# Designing a nanobody against a DUF2187 protein

The target is a DUF2187 domain-containing protein from Lacticaseibacillus.

Target sequence: MAKITVQPGDVLTAKVHEDMKKQFKGKVMKNYEHAAMLEITEFDAATDGPNIPELNGRIVVSLKNVRAVNGKRVAKGDEVVPVPTEEPETPMRKRA

Starting nanobody, numbered sequentially along the chain: QVQLQESGGGLVQAGGSLRLSCAASGRTSDILLAGWFRQAPGKEREFVAAIFLDYNFTYDADSVKGRFAISRDNAKNTVYLQMNSLKPEDTAVYYCAAIVSKRVKIYTIDYDYWGQGTQVTVSS

Predicted starting complex, target first:
């Protein structure tokens, strides 16, 4: 079991339960204690294209929903944690 | 098949403005996202701006944010790059590019079609 750190500028691959139907990639804009705000950078346009303007191109995701960090897969049992650089905030789920 | 043709490049003094155009022809209804990249001598091609055509939703590189604006015409056949407050470091060949693939990748050079490029030279 490893701890994988994330920081602003990292590119995360994520799969969430709401707001985006397919797996997507986003660049970390801000860390929170258990989440990250991402600018959405890769996505399935046929399925999730309409969601991009609705979300203003950004989404807060739980770090538990991160599948990869900078192309390196998060293995089962690994933990994704923020680099300690600021005090975490409670994330806003939609339309941050 | 999509063809892209840039125009509007040239020589301009620092602080000046220039508007680039990218005319698309062929199966233009397949285009999901159009963008601009640039390449200075000895450097890698880098992202400048992109527009998600159906939604008029735009992306800008940090280096040009607030100075450049991407837009498109009503028919979505022409994409523009308005370049203001130009600096010598903006000197490059500017390329128009388009994505028709359903998996959109905004910031990488993995666009499906490319124009031939237009030179922009900013003198001090």
């Amino acid at each position: 079991m490893a701890k994988i750190t994330v920081q602003p500028g990292d590119v995360l691959t994520a799969k969430v339960h709401e707001d985006m139907k397919k797996q997507f990639k986003g660049k970390v804009m801000k860390n929170y204690e258990h989440a990250a705000m991402l600018e959405i950078t890769e996505f399935d346009a046929a399925t999730d294209g309409p969601n991009i303007p609705e979300l203003n191109g950004r989404i807060v995701v739980s770090l538990k929903n991160v599948r990869a960090v900078n192309g390196k897969r998060v293995a089962k049992g690994d933990e994704v944690v923020p680099v300690p650089t600021e005090e975490p905030e409670t994330p806003m789920r939609k339309r941050a | 098949q999509v063809q892209l043709q840039e125009s509007g490049g040239g020589l301009v003094q620092a602080g000046g403005s220039l508007r680039l155009s990218c005319a698309a022809s062929g199966r233009t209804s397949d285009i999901l996202l159009a963008g601009w990249f640039r390449q200075a001598p000895g450097k890698e091609r880098e992202f400048v701006a992109a527009i998600f055509l159906d939604y008029n939703f735009t992306y800008d590189a940090d280096s040009v944010k607030g100075r450049f604006a991407i837009s498109r015409d009503n028919a979505k056949n022409t994409v523009y790059l308005q370049m203001n407050s130009l600096k010598p470091e903006d000197t490059a060949v500017y390329y128009c590019a388009a994505i028709v693939s359903k998996r959109v990748k905004i910031y990488t050079i993995d666009y499906d079609y490319w124009g031939q490029g237009t030179q922009v030279t900013v003198s001090s």

All structures and binding effects described here are computed predictions, not laboratory measurements.

## CDR3 along the target strand

The binder's Val104 pairs backbones with target Phe43 and rests against it, while Lys105 touches target Glu42. What follows from Val104→Ile and Lys105→Ser?

This design is expected to be a stronger binder and becomes the current lead. Both positions keep their contacts, and Ile104 also reaches target Ala45, though binder Ile106 loses target Phe43. Isoleucine's extra carbon may improve the fit, but neither mutation is tested alone.

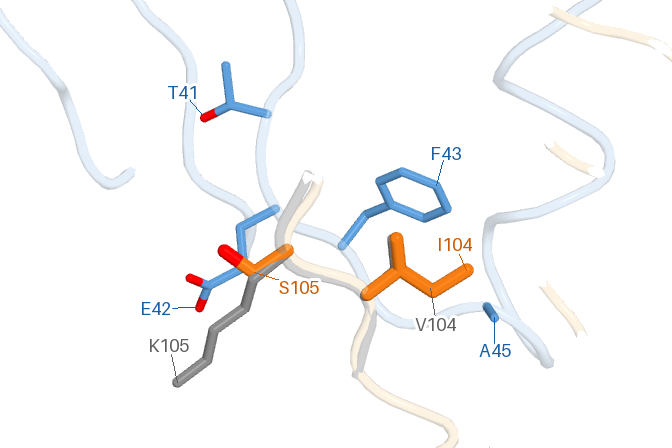
Val104→Ile and Lys105→Ser, with old side chains gray, new ones orange, and target Thr41, Glu42, Phe43 and Ala45 blue. Here and below, any dashes link polar atoms that lie close in one sampled model; the discussion ignores those that don't recur across predictions.

## CDR2, the target helix and the nearby strand

The binder's Tyr55 lies on target Gly49, Pro50 and Pro53, and its Phe57 covers target Ile52, Pro53, Asn56 and Gly57. How do Tyr55→Leu and Phe57→Ser fare?

They bring a large predicted loss. No reliable bound arrangement emerges, perhaps because flat rings suit this proline- and glycine-containing surface better than smaller side chains.

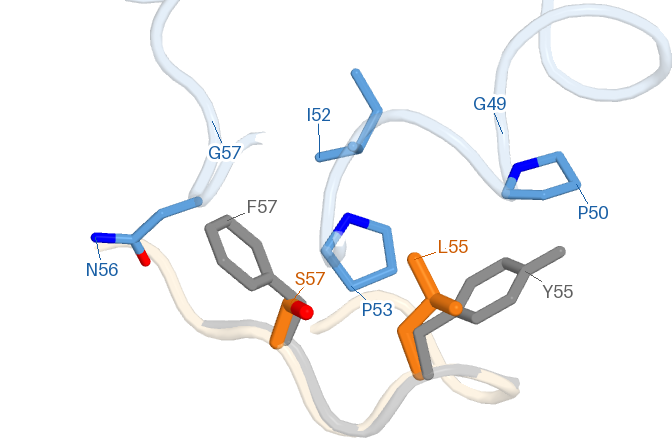
Tyr55→Leu and Phe57→Ser, overlaid on the earlier pose near target Pro50, Ile52 and Pro53.

The binder's Tyr59 only grazes target Glu39, Ile40, Phe43 and Ile52, while Ser105 meets target Glu42. What is expected of Tyr59→His with Ser105→Asn?

The pair is predicted to be strongly deleterious. The binder cannot be placed with confidence, and the modest earlier contacts do not explain why.

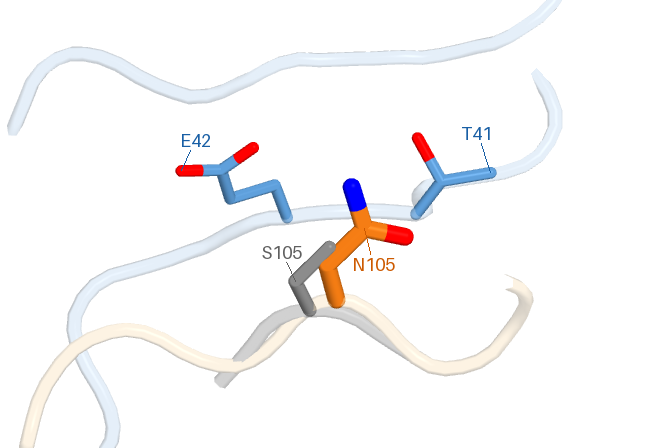
Ser105→Asn beside target Thr41 and Glu42.

The binder's Phe52 touches target Phe43, Gly49 and Ile52, whereas Asp110 has no lasting target contact. What do Phe52→Leu and Asp110→Asn do?

They give a predicted gain, and both join the current lead. Leu52 keeps target Phe43 and Ile52 but gives up Gly49, and Asn110 has no steady partner either. Leucine may fit the hydrophobic patch more comfortably, or removing a negative charge may help near an acidic site.

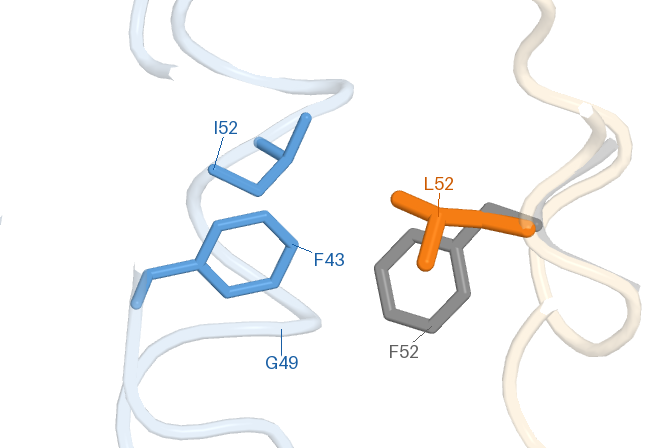
Phe52→Leu among target Phe43, Gly49 and Ile52.

With binder Phe57 on the target's helix and adjoining loop, and Ile104 on target Phe43 and Ala45, what comes of Phe57→Leu and Ile104→Val?

The design underperforms badly in silico. Leu57 only brushes target Ile52 and Val104 loses target Ala45. A new contact between binder Lys102 and target Ala46 apparently cannot offset thinner packing at both sites.

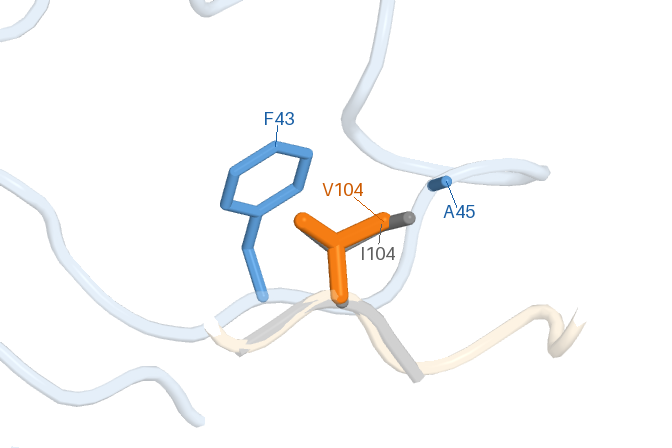
Ile104→Val beside target Phe43 and Ala45.

What if Phe57→Val replaces that same ring, while Ser105→Asn changes the residue against target Glu42?

A much weaker binder is expected. Asn105 hydrogen-bonds to target Glu42, but Val57 retains only target Pro53, suggesting that valine is too short to span the patch.

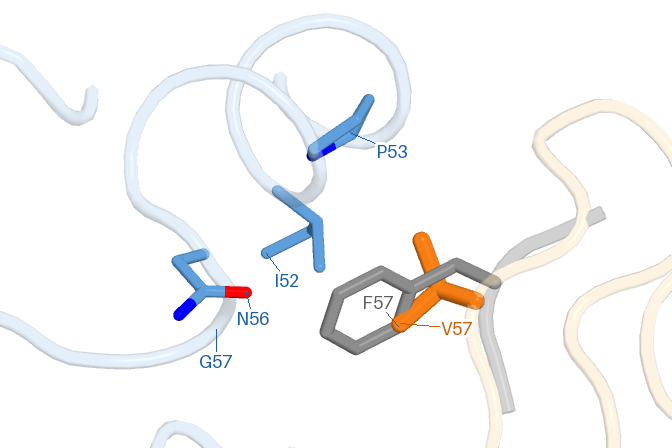
Phe57→Val with target Ile52, Pro53, Asn56 and Gly57.

The binder's Leu52 sits against target Phe43 and Ile52, and Tyr55 against the target helix. How does the design respond to Leu52→Phe and Tyr55→Ile?

The predicted loss is large, and no dependable complex is modelled. Earlier designs dock with Phe52, so suspicion falls more on losing the tyrosine ring over the target's prolines.

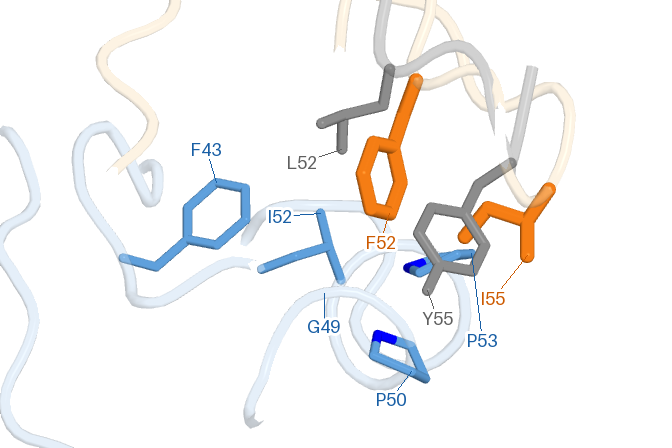
Tyr55→Ile and Leu52→Phe near target Phe43, Gly49, Pro50 and Pro53.

The binder's Leu52 and Ile104 both lean on target Phe43. What happens with Leu52→Phe and Ile104→Ala?

This combination is predicted to be highly deleterious. Phe52 now meets only target Gly49, while Ala104 holds target Phe43 but loses Ala45. The hydrophobic cluster around target Phe43 probably loosens.

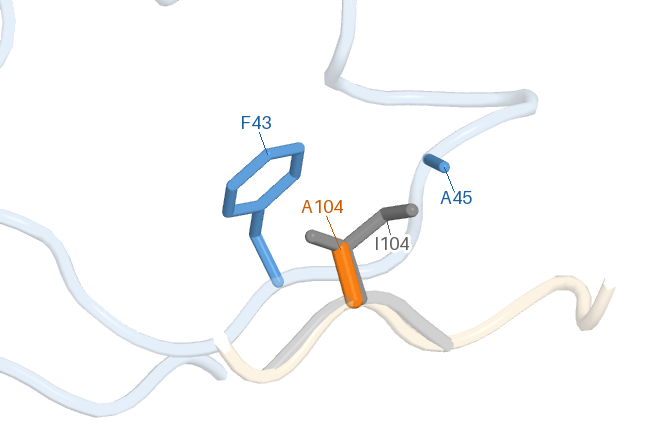
Ile104→Ala next to target Phe43 and Ala45.

## Around target Glu39 and Glu42

The binder's Leu33, in CDR1, has no stable target contact, and Ser105 touches target Glu42. What is the effect of Leu33→Ala and Ser105→Arg?

The design outperforms the current lead in silico and replaces it, carrying both mutations forward. Arg105 forms a salt bridge with target Glu42. Binder Tyr59 now contacts target Glu39 and hydrogen-bonds to the target's Ile40 backbone, while binder Ile106 loses its packing against target Thr41. Charge pairing is a plausible cause, though Ala33 may help indirectly.

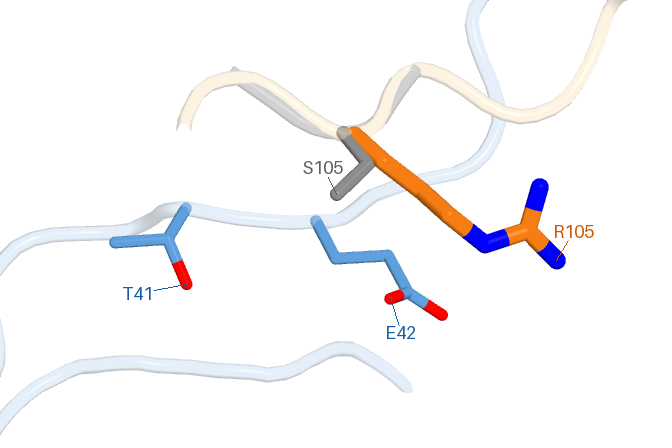
Ser105→Arg alongside target Thr41 and Glu42.

The binder's Tyr107 hydrogen-bonds to target Glu39 and lies against it and Thr41, while Phe57 covers the target's helix and loop. Where do Phe57→Thr and Tyr107→Asp take the design?

They produce a large predicted loss. Thr57 keeps only target Ile52, and Asp107 only target Thr41. Besides shrinking the interface, aspartate may repel target Glu39.

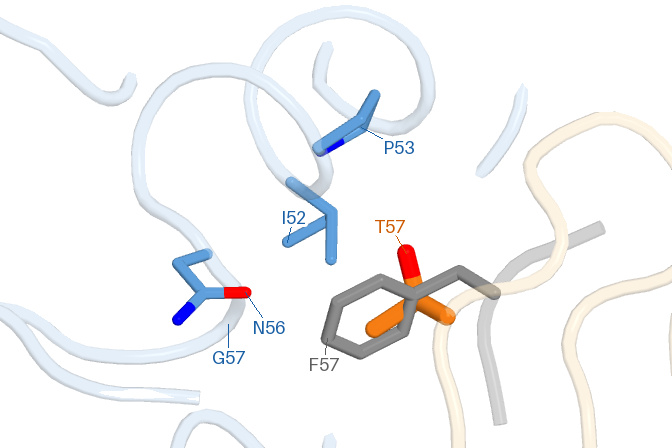
Phe57→Thr facing target Ile52, Pro53, Asn56 and Gly57.

What about Phe57→Leu on the helix patch, together with Arg105→Lys at the salt bridge to target Glu42?

This is expected to be a far weaker binder. Leu57 merely skims the target, and Lys105 touches target Glu42 without a salt bridge, so positive charge alone may not suffice. Binder Tyr55 gains a hydrogen bond to the target's Gly49 backbone but loses Pro50, and binder Leu52 loses target Ile52, suggesting that CDR2 shifts.

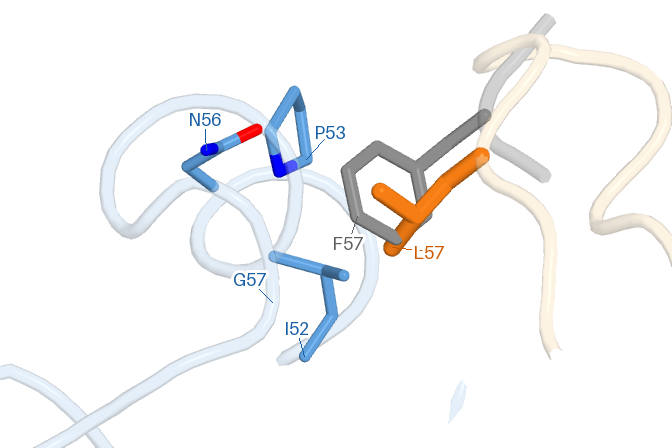
Phe57→Leu with target Ile52, Pro53, Asn56 and Gly57.

## The CDR2 and CDR3 contact surfaces

The binder's Tyr55 and Phe57 both touch target Pro53 and its neighbours. How do Tyr55→Arg and Phe57→Ala perform?

They underperform severely in silico, leaving the binding geometry uncertain. Neither a flexible charged chain nor a methyl group seems able to replace a broad ring here.

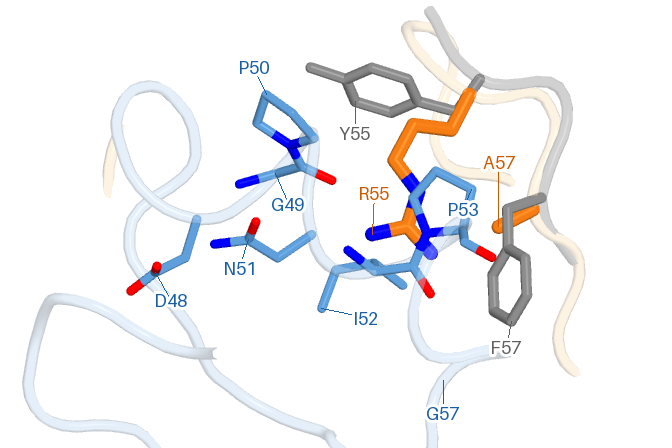
Tyr55→Arg and Phe57→Ala, overlaid on the earlier pose near target Gly49, Pro50, Ile52 and Pro53.

The binder's Tyr59 engages target Glu39 and Ile40, and Ile104 engages target Phe43 and Ala45. What results from Tyr59→Lys and Ile104→Leu?

A steep predicted loss follows, with no trustworthy placement of the binder. Lysine could in principle pair with target Glu39, but it may be a poor substitute for tyrosine's ring and hydroxyl.

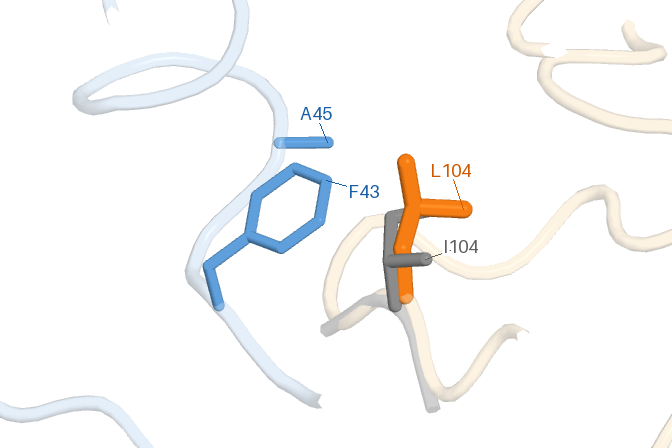
Ile104→Leu beside target Phe43 and Ala45.

The binder's Lys102 shares a backbone hydrogen bond with target Ala45, and Phe57 rests on the target's helix and loop. What do Phe57→Pro and Lys102→Arg bring?

Together they are predicted to be very deleterious, and the complex is poorly defined. Arginine could make the same backbone bond, so proline, which removes the aromatic ring and constrains the backbone, is the likelier cause.

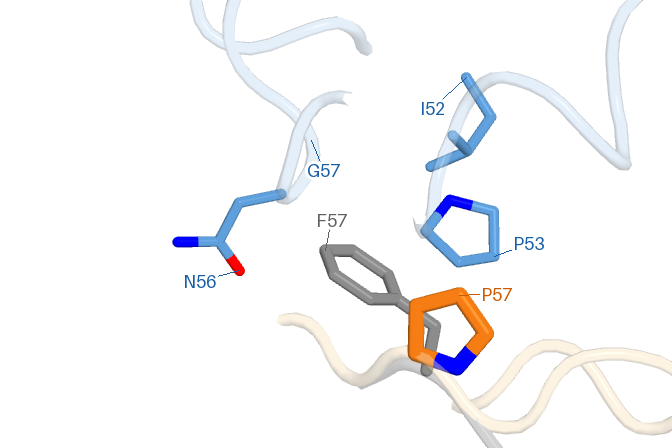
Phe57→Pro near target Ile52, Pro53, Asn56 and Gly57.

Suppose Phe57→Thr alters the helix contact while Arg105→Asn alters the partner of target Glu42. How does that design compare?

It is expected to bind much more weakly. Thr57 reaches only target Ile52, and Asn105 trades the salt bridge for a hydrogen bond. Both changes may contribute.

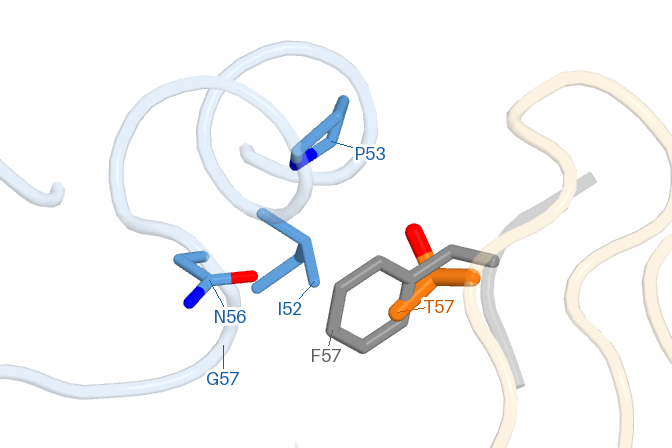
Phe57→Thr beside target Ile52, Pro53, Asn56 and Gly57.

What happens when Phe57→His puts a different ring on the target helix, and Ile104→Leu rearranges the side chain on target Phe43 and Ala45?

The design underperforms by a wide margin in silico. Leu104 preserves isoleucine's contacts, but His57 loses target Pro53 and Gly57, and binder Arg103 stops packing against target Glu42. This points toward the smaller, more polar ring, without clearing leucine.

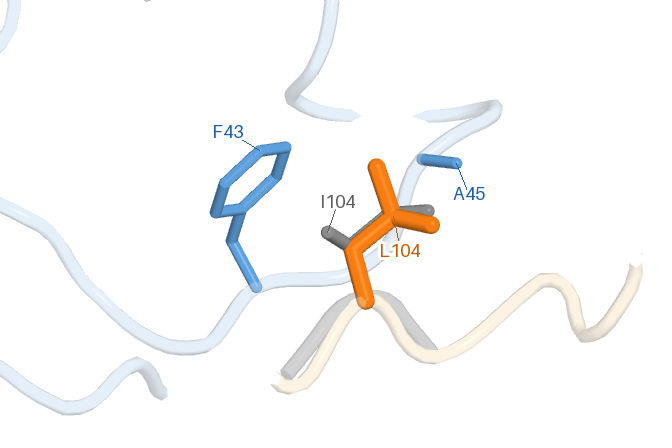
Ile104→Leu with target Phe43 and Ala45.

At those same two contact sites, how do the bulkier Phe57→Trp and Ile104→Tyr fare?

The predicted loss is large. With no convincing bound model there are no contacts to inspect, although crowding is a reasonable guess.

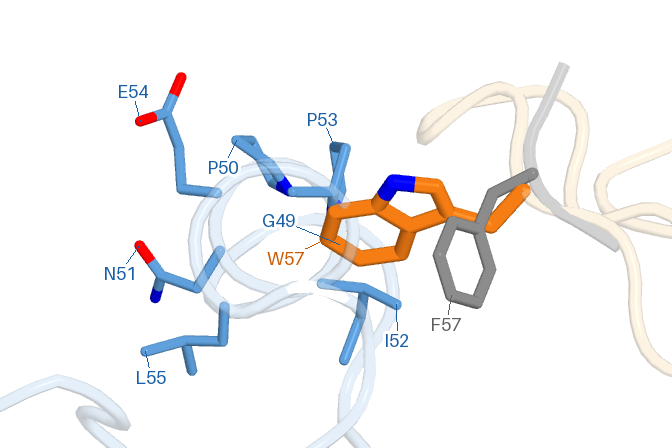
Phe57→Trp, overlaid on the earlier pose by target residues Gly49 through Leu55.

The binder's Phe57 covers the patch around target Ile52, while Tyr59 meets target Glu39 and Ile40. What is predicted for Phe57→Asn and Tyr59→Asn?

The result is expected to be a much weaker binder, with no clear docking position. Two short amides probably lack the reach and nonpolar surface of the rings.

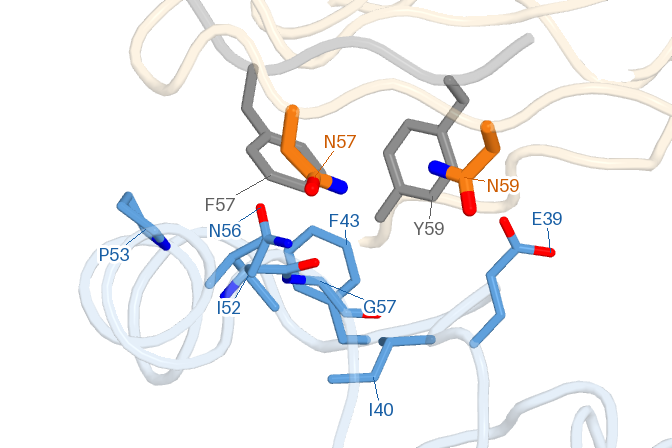
Phe57→Asn and Tyr59→Asn near target Glu39, Ile40, Ile52 and Pro53.

## The whole interface

The best design carries Leu33→Ala, Phe52→Leu, Val104→Ile, Lys105→Arg and Asp110→Asn, and is expected to be a far stronger binder than the starting nanobody.

Final sequence: QVQLQESGGGLVQAGGSLRLSCAASGRTSDILAAGWFRQAPGKEREFVAAILLDYNFTYDADSVKGRFAISRDNAKNTVYLQMNSLKPEDTAVYYCAAIVSKRIRIYTINYDYWGQGTQVTVSS

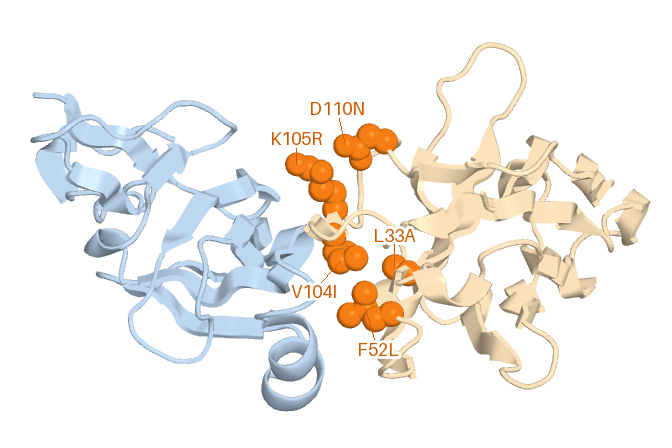
The final complex, with the target pale blue, the binder pale orange and side chains that differ from the start as orange spheres.

Because mutations come in pairs, each positional preference is an inference. In CDR3, the predictions favor backbone pairing of binder residues 102, 104 and 106 with target Ala45, Phe43 and Thr41. Isoleucine at 104 adds hydrophobic packing, Arg103 and Arg105 form salt bridges with target Glu42, and Tyr107 hydrogen-bonds to target Glu39.

In CDR2, they favor Leu52 against target Phe43 and Ile52, the aromatic Tyr55 and Phe57 over the target helix, and Tyr59 reaching the target's Ile40 backbone. They argue against replacing these three rings, especially Phe57, since every design that does so shows a large predicted loss. More tentatively, they disfavor very small or bulky side chains at binder position 104, giving up arginine at 105, and a negative charge facing target Glu39.